# Side-chain swaps in a minibinder against a Nostoc amidotransferase domain

The target is the glutamine amidotransferase type-2 domain of glutamine--fructose-6-phosphate aminotransferase [isomerizing] from Nostoc sp.: CGIVGYIGTQAATDILLAGLEKLEYRGYDSAGIATVWEGEINCVRAKGKLHNLRSKLELIETPAQIGIGHTRWATHGKPEEYNAHPHVDTAMPVAVQNGIIENYRELREELKAKGHVFRSETDTEVIPHLIAEILKNFSASSSSSDFLEAVSQAVNRLEGAFALAVVCADYPDELIVVRQQAPLVIGFGQGEFFCASDTPAIVAYTRAVLPLENGEIARLTPL

The starting design is an 88-residue minibinder: ARLELFRGEDNLLLVADPDDRRLRFVFYALSGATLEAEFSFDGSPLDGESELDDSYLDFFSPAAQRHFRELYRLLAPRAKRQRFRFER

The two are predicted to dock like this:
């Protein structure tokens, strides 16, 4: 499994795809990329090897300068396209995750009771739904502090070992990343940041890397 | 570009110049202590050039100290000028 993320001044899709290619291992069952542009999430997912995702992405061209990507080995659910990351809630948060959310069943049932509709079998899908539910408490504002606070509150409710990257259409200039026991690093470019679950994903762009430590949350913005 | 890193008792704000000519970062402790570092990579003068006093780090958590030292290790060899400001 692998995470890649980007925020900066370049088009994100090719950077994300190149990063995922460096993290490609035998046994991938799915991959996906989500970008944010003009208040919208563009999410593309594919079953199987990464070339399937690349073929789908060649049909879409986006100037988005922020996005996240994931390659997964199935940990929950069947190896189907609908179980690929990123996972999307109808309120527009999008997340990718490496690791295990141990209490996902309880969270899933709570969120279903509140009207959330789940489209996959993965433990990861609770994350965007939980963030969206928390964001309802900030309905009067799209301030930068709201998204960070919602992610922080969501993470406090998650039990397990994980690394996380999140974007949201309502907060189009923010990439939030979290480490809770699973590895994640931040790379420094020129006016840009990368994140990755392992340095091979970003070494072509930068060797200036700051590993997150357990329990850290980072908010990345272009300015 | 800007990075804000949050960990319990300390926060880190890292600010990168778009041209990568300067980089500034500030650690904030819950105690109110702050440590600012600034590096010039092109030789531009900095107000109040100085060297790091390691005792400044004693006001910050072990995690903040590790992050500071990692950033210093990455940046100091490239820097032509440097400055540190500490407030408590």
């Amino acid at each position: 499994c692998g995470i890649v993320g980007y925020i900066g001044t370049q088009a994100a899709t090719d950077i994300l795809l190149a990063g995922l290619e460096k993290l490609e291992y035998r046994g991938y069952d799915s991959a996906g990329i989500a970008t944010v542009w003009e208040g919208e999430i563009n999410c593309v997912r594919a079953k199987g090897k990464l070339h399937n995702l690349r073929s789908k992405l060649e049909l879409i061209e986006t100037p988005a300068q922020i996005g996240i990507g994931h390659t997964r080995w199935a940990t929950h659910g069947k190896p189907e396209e609908y179980n690929a990351h990123p996972h999307v809630d109808t309120a527009m948060p999008v997340a990718v995750q490496n690791g295990i959310i141990e209490n996902y069943r309880e969270l899933r049932e709570e969120l279903k009771a509140k009207g959330h509709v789940f489209r996959s079998e993965t433990d990861t899908e609770v994350i965007p739904h939980l963030i969206a539910e928390i964001l309802k408490n900030f309905s009067a504002s799209s301030s930068s502090s709201d998204f960070l606070e919602a992610v922080s509150q969501a993470v406090n409710r998650l039990e397990g070992a994980f690394a996380l990257a999140v974007v949201c259409a309502d907060y189009p200039d923010e990439l939030i990343v979290v480490r809770q026991q699973a590895p994640l690093v931040i790379g420094f470019g020129q006016g840009e940041f990368f994140c990755a679950s392992d340095t091979p994903a970003i070494v072509a762009y930068t060797r200036a890397v700051l590993p997150l430590e357990n329990g850290e949350i980072a908010r990345l913005t272009p300015l | 570009a800007r990075l804000e890193l949050f960990r319990g008792e300390d926060n880190l704000l890292l600010v990168a110049d778009p041209d990568d000519r300067r980089l500034r970062f500030v650690f904030y402790a819950l105690s109110g202590a702050t440590l600012e570092a600034e590096f010039s990579f092109d030789g531009s003068p900095l107000d109040g050039e100085s060297e790091l006093d390691d005792s400044y780090l004693d006001f910050f958590s072990p995690a903040a100290q590790r992050h500071f030292r990692e950033l210093y290790r990455l940046l100091a060899p490239r820097a032509k000028r440097q400055r540190f400001r500490f407030e408590r």

The binder's first strand pairs with a target strand through backbone hydrogen bonds to Ile217, Arg219 and Thr221. Beside it, the target offers a hydrophobic patch that includes Ile186, Phe188, Phe193 and Leu210, bordered by a loop around Gln190 and by the acidic Glu213 and Glu216. The binder's second helix lies across this patch and its acidic rim.

All structures and outcomes here come from computation rather than experiment. Swaps always refer to the binder.

Design 1. Leu3Met/Leu74Ala changes a first-strand leucine nestled among target Ile186, Phe188, Phe193 and Leu220, and a second-helix leucine resting on target Ala208. It outperforms the start by a wide margin in silico and becomes the running best. Met3 keeps those neighbors and adds target Ala218, while Ala74 only grazes target Arg207. Flexible methionine may fit the patch better, but the effects of the two swaps cannot be separated.

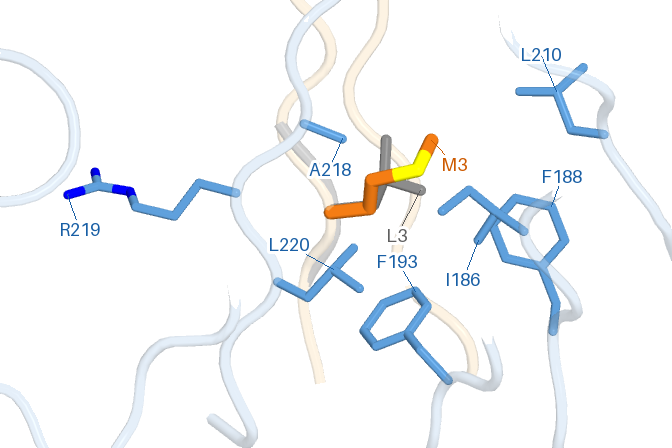
Leu3Met among target Ile186, Phe188, Phe193 and Ala218, with the old side chain gray, the new one orange and target residues blue. The close-ups each come from a single predicted structure, whose polar contacts are dashed; the text goes by what most predictions agree on, which may be fewer bonds.

Design 2. Ala1Met/Arg7Asp replaces an alanine touching target Gly191, Phe193 and Pro222, and a loop arginine salt-bridged to target Glu213 and Glu216. Predicted binding is about unchanged, so the running best stays. Met1 extends to target Ile7 and Gly8 and makes a backbone hydrogen bond with Pro222, while Asp7 gives up the salt bridges. Gain and loss may cancel, or neither may matter much.

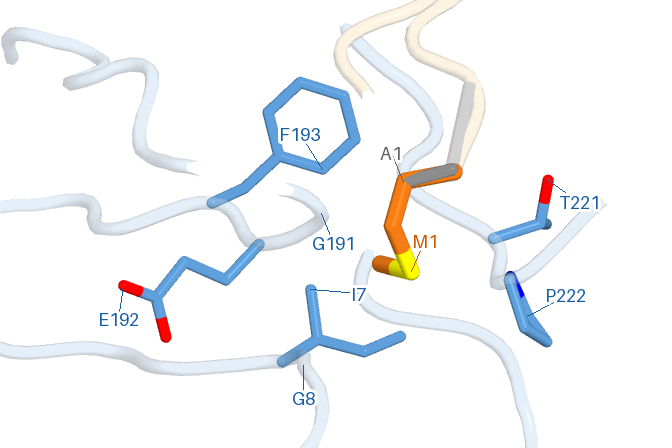
Ala1Met with target Ile7, Gly8, Phe193 and Pro222.

Design 3. In Glu4Leu/Pro18Asn/Arg21Gln, the outgoing glutamate pairs with target Arg219, the second-strand proline leans on target Phe193, and the loop arginine skims target Gln190. The swaps are predicted to weaken binding and are dropped. Leu4 retains the backbone pairing but cannot form the salt bridge, while Asn18 hydrogen-bonds to the target backbone at Gly189 and Glu192. The missing charge pair is a plausible cost.

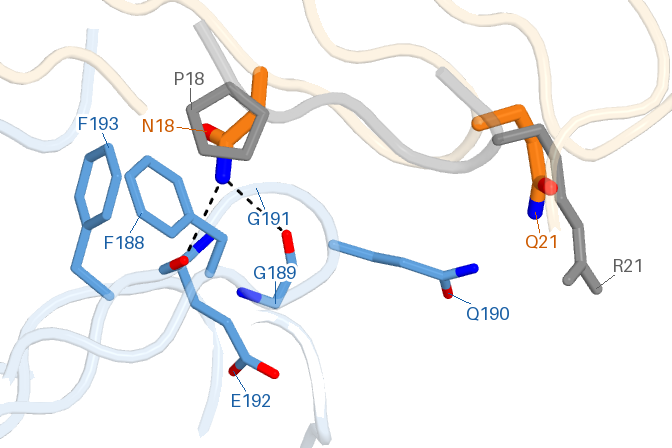
Pro18Asn/Arg21Gln beside the target stretch from Phe188 to Phe193.

Design 4. Ala1Gln/Asp20Leu/Arg66Asn alters the alanine beside target Phe193, a loop aspartate at the fringe of target Gln190 and Gly191, and a helix arginine salt-bridged to target Glu213. It badly underperforms the running best in silico. No reliable bound arrangement emerges, so there are no new contacts to interpret. Losing the salt bridge could contribute, though any of the swaps might be responsible.

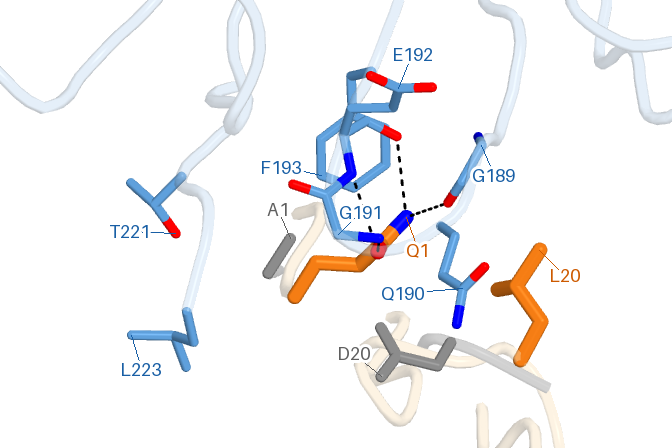
Ala1Gln/Asp20Leu with target Gln190, Gly191, Phe193 and Thr221.

Design 5. His67Trp/Glu70His sits on the second helix, where the histidine touches target Leu210 and Glu213 and hydrogen-bonds to Glu216, and the glutamate just reaches target Leu210 and Pro211. The pair is predicted to destabilize the complex greatly. Trp67 still bonds to target Glu216 but leaves Leu210 and Glu213, while His70 settles against target Leu210 and Pro211. Binder residues 3 and 5 also lose contacts, suggesting that the added bulk disturbs the fit.

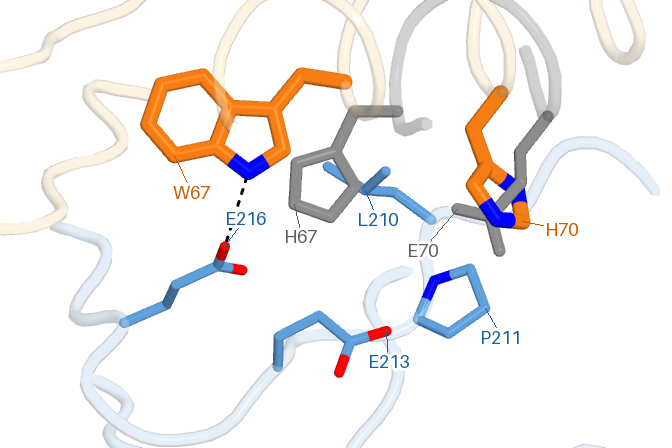
His67Trp/Glu70His facing target Leu210, Pro211, Glu213 and Glu216.

Design 6. Pro18Gln/Asp19Gln/Ala63Gln replaces the proline on target Phe193, an aspartate brushing the target's Gln190 loop, and a helix alanine near the acidic rim. The result is roughly a tie in silico, and nothing is kept. Gln18 hydrogen-bonds to the backbone of target Gly189 and Gln63 to target Glu216, while binder Arg7 loses its bridge to target Glu213. The new bonds may do little more than replace bonds to water.

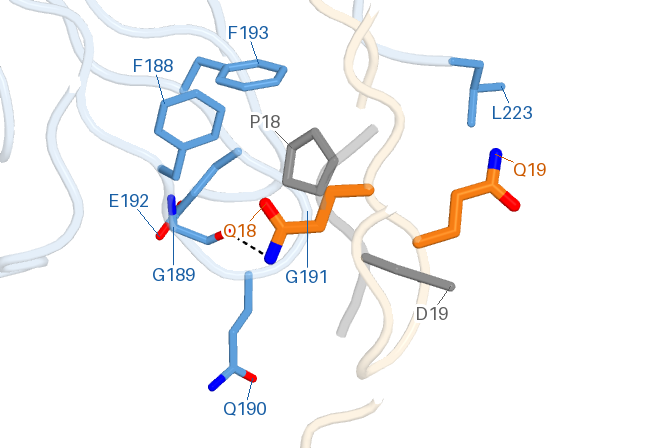
Pro18Gln/Asp19Gln near target Gly189, Gln190, Phe193 and Leu223.

Design 7. Ala1Met/Arg2Glu/Asp20Pro/His67Arg changes the strand tip by target Phe193 and Thr221, the aspartate near target Gln190, and the histidine bonded to target Glu216. It probably underperforms in silico and is set aside. Met1 again reaches target Ile7, Glu2 meets target Leu223, and Pro20 lies against the target loop. Arg67 forms salt bridges with target Glu213 and Glu216 as binder Arg7 loses them, so the charge pairing may simply have moved.

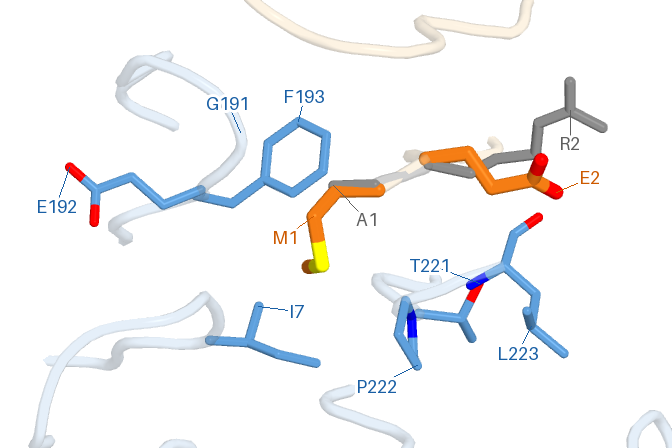
Ala1Met/Arg2Glu with target Ile7, Phe193, Thr221 and Leu223.

Design 8. Leu5Ile/Phe25Val/Phe39Ala/Asp58Ala affects a first-strand leucine against target Glu216 and Ala218, a third-strand phenylalanine against target Phe188, and two residues without lasting target contact. Binding is predicted to weaken sharply. Ile5 loses target Ala218, and Val25 falls short of the target. Removing two aromatic rings may also undermine the binder's own fold.

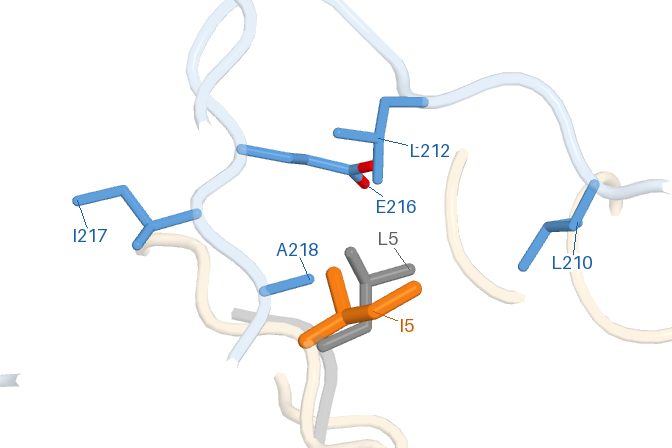
Leu5Ile beside target Leu210, Glu216, Ile217 and Ala218.

Design 9. Arg2Gln/Arg7Tyr removes the arginine whose backbone pairs with target Thr221 and the one bridging target Glu213 and Glu216. This design underperforms the running best in silico. Gln2 preserves the strand pairing, and Tyr7 touches target Glu216 without a salt bridge. Design 2 tolerates losing those bridges, so the cause may lie elsewhere, perhaps in binder Met3 slipping off target Phe188.

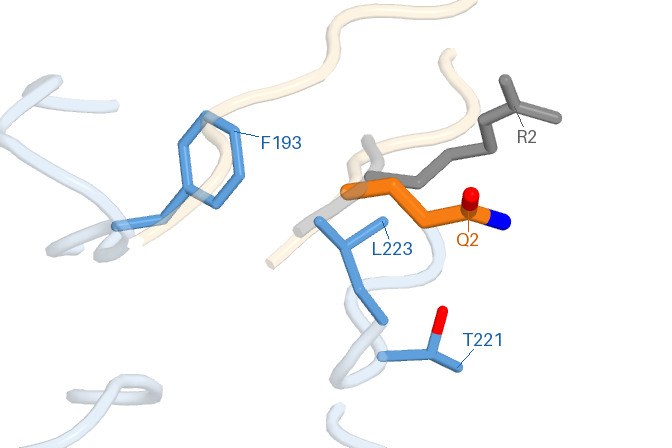
Arg2Gln with target Phe193, Thr221 and Leu223.

Design 10. Ala1Leu/Glu4Gln/His67Arg/Ala74Tyr replaces residues that, respectively, touch target Phe193, pair with Arg219, bond to Glu216 and graze Arg207. The set is predicted to destabilize the complex severely. The binder cannot be placed with confidence, so contacts offer no explanation. Designs 3 and 7 make the swaps at positions 4 and 67 suspects, but neither is tested alone.

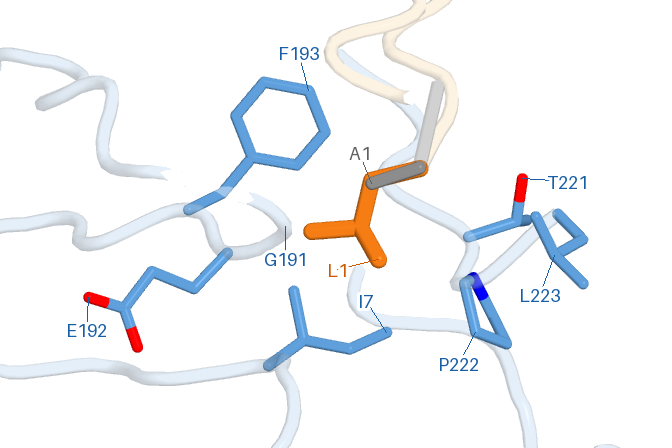
Ala1Leu near target Ile7, Gly191, Phe193 and Pro222.

Design 11. Phe6Trp/His67Trp/Glu70Tyr enlarges the first-strand phenylalanine on target Leu148, the histidine spanning target Leu210 and the acidic rim, and the glutamate near target Pro211. In silico, it underperforms heavily. Trp6 keeps its backbone bond but loses target Leu148, Trp67 holds only target Glu216, and Tyr70 covers target Leu210 and Pro211. The echo of design 5 suggests that tryptophan at 67, a ring at 70, or both fit poorly.

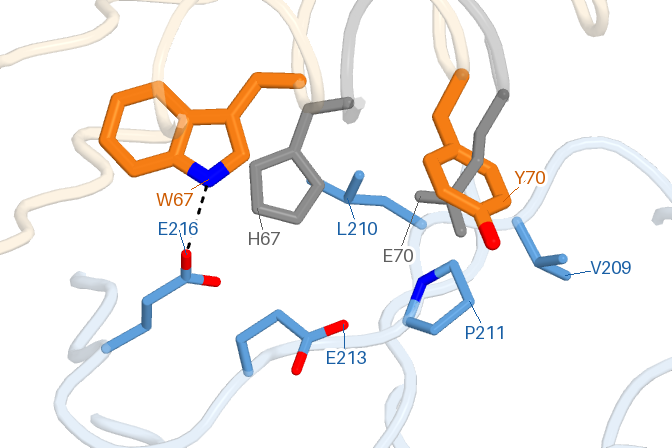
His67Trp/Glu70Tyr facing target Leu210, Pro211, Glu213 and Glu216.

Design 12. Arg7Asp/Pro18Leu/Asp20Pro/Leu75Phe changes the arginine at the acidic rim, the proline on target Phe193, the aspartate near target Gln190, and a helix leucine on target Ala208. The swaps are predicted to strengthen binding, and all enter the running best. Leu18 and Phe75 keep their predecessors' partners and both reach target Phe188, while Pro20 rests on target Gln190. Fuller coverage of the hydrophobic patch likely outweighs the salt bridges lost at position 7.

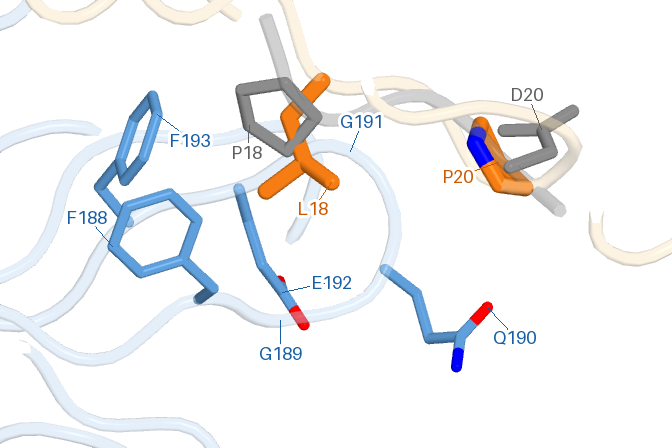
Pro18Leu/Asp20Pro with target Phe188, Gln190 and Phe193.

Design 13. Asp10Gly/Asp54Glu/Glu70Thr replaces a loop aspartate hydrogen-bonded to target Ser152, a first-helix aspartate with no stable target partner, and the glutamate now lying on target Leu210. It slightly outperforms the running best in silico and takes its place. Thr70 stays on target Leu210, while Gly10 and Glu54 make no persistent target contact. The contacts do not explain the gain, though less negative charge near an acidic surface might help.

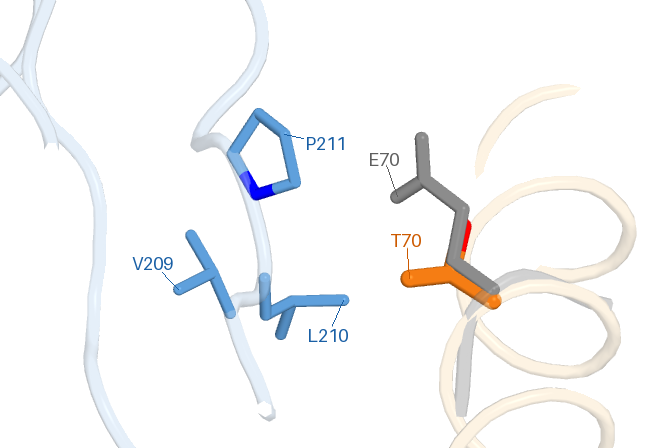
Glu70Thr beside target Val209, Leu210 and Pro211.

Design 14. Leu5Trp/Pro20Gln/His67Lys/Phe75Val alters the leucine on target Glu216 and Ala218, the proline on the target loop, the histidine at the acidic rim, and the phenylalanine on target Phe188 and Ala208. The combination is predicted to destabilize the complex and is not kept. Trp5 spreads to target Ile186 and Leu212, Gln20 adds hydrogen bonds, and Lys67 bridges target Glu213 and Glu216. Yet binder positions 23 and 75 both lose target Phe188, which may cost more than these additions repay.

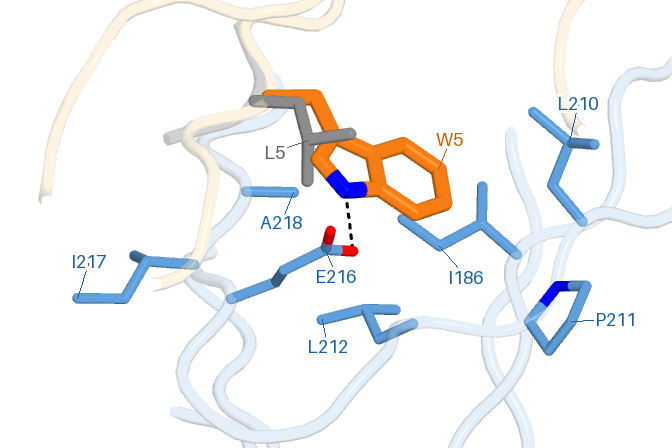
Leu5Trp among target Ile186, Leu210, Leu212 and Glu216.

Design 15. Ala1Gly/Leu13Glu/Arg21Glu/Glu38Ala changes the alanine on target Phe193, a second-strand leucine just within reach of target Glu216, and two residues lacking regular target contact. Predicted binding holds about level, and the running best stands. Gly1 makes a backbone hydrogen bond with target Gly191, while Glu13 brings a like charge close to target Glu216. These effects are presumably small or offsetting.

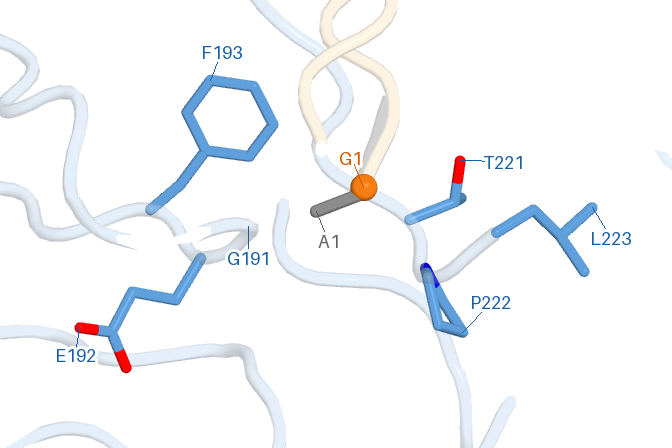
Ala1Gly near target Gly191, Phe193 and Thr221.

Design 16. Ala1Met/Met3Leu/Pro45Asp/Gln65Arg revisits the alanine on target Phe193 and the methionine in the hydrophobic patch, along with two residues off the interface. It performs about the same in silico and is not adopted. Met1 reaches target Ile7 and Gly8, and Leu3 keeps all of methionine's partners except target Leu210. Leucine appears adequate here, which cautions against crediting design 1 to methionine alone.

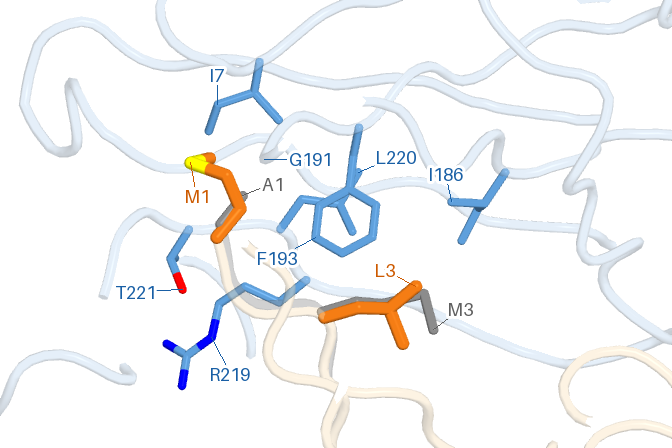
Ala1Met/Met3Leu with target Ile7, Ile186, Phe193 and Leu220.

The best overall is design 13, which carries Leu3Met/Arg7Asp/Asp10Gly/Pro18Leu/Asp20Pro/Asp54Glu/Glu70Thr/Leu74Ala/Leu75Phe. It far outperforms the start in silico, and its interface is predicted with confidence.

Its sequence is: ARMELFDGEGNLLLVADLDPRRLRFVFYALSGATLEAEFSFDGSPLDGESELDESYLDFFSPAAQRHFRTLYRAFAPRAKRQRFRFER

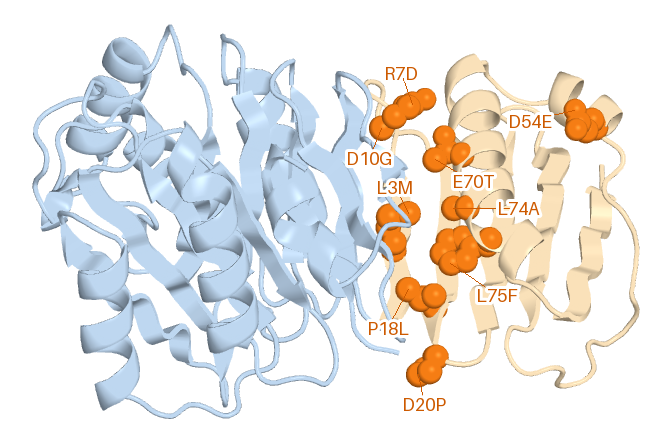
The whole final complex, with the target pale blue, the binder pale orange and side chains that differ from the start as orange spheres.

The predictions favor a binder that pairs with the target's strand and covers the neighboring hydrophobic patch. Binder positions 2, 4 and 6 supply the backbone hydrogen bonds, with methionine or leucine at 3, leucine at 5 and phenylalanine at 6 providing nonpolar contact. Leucines at 18, 23 and 71 and phenylalanine at 75 surround target Phe188, and proline at 20 sits against the adjacent loop. At the edges, the favored designs keep Glu4 opposite target Arg219, Arg66 opposite target Glu213, and His67 between target Leu210 and Glu216. Small side chains suffice at binder positions 1, 70 and 74, and arginine at 7 appears dispensable.

Because the swaps come in groups, the warnings are inferences. The predictions argue against tryptophan at 67 combined with a ring at 70, against removing the salt bridges at 4 and 66, and against shrinking the binder's phenylalanines at 25, 39 and 75. Extra hydrogen bonds and salt bridges around the rim bring no clear predicted benefit, and appear a poor trade for close nonpolar cover of target Phe188.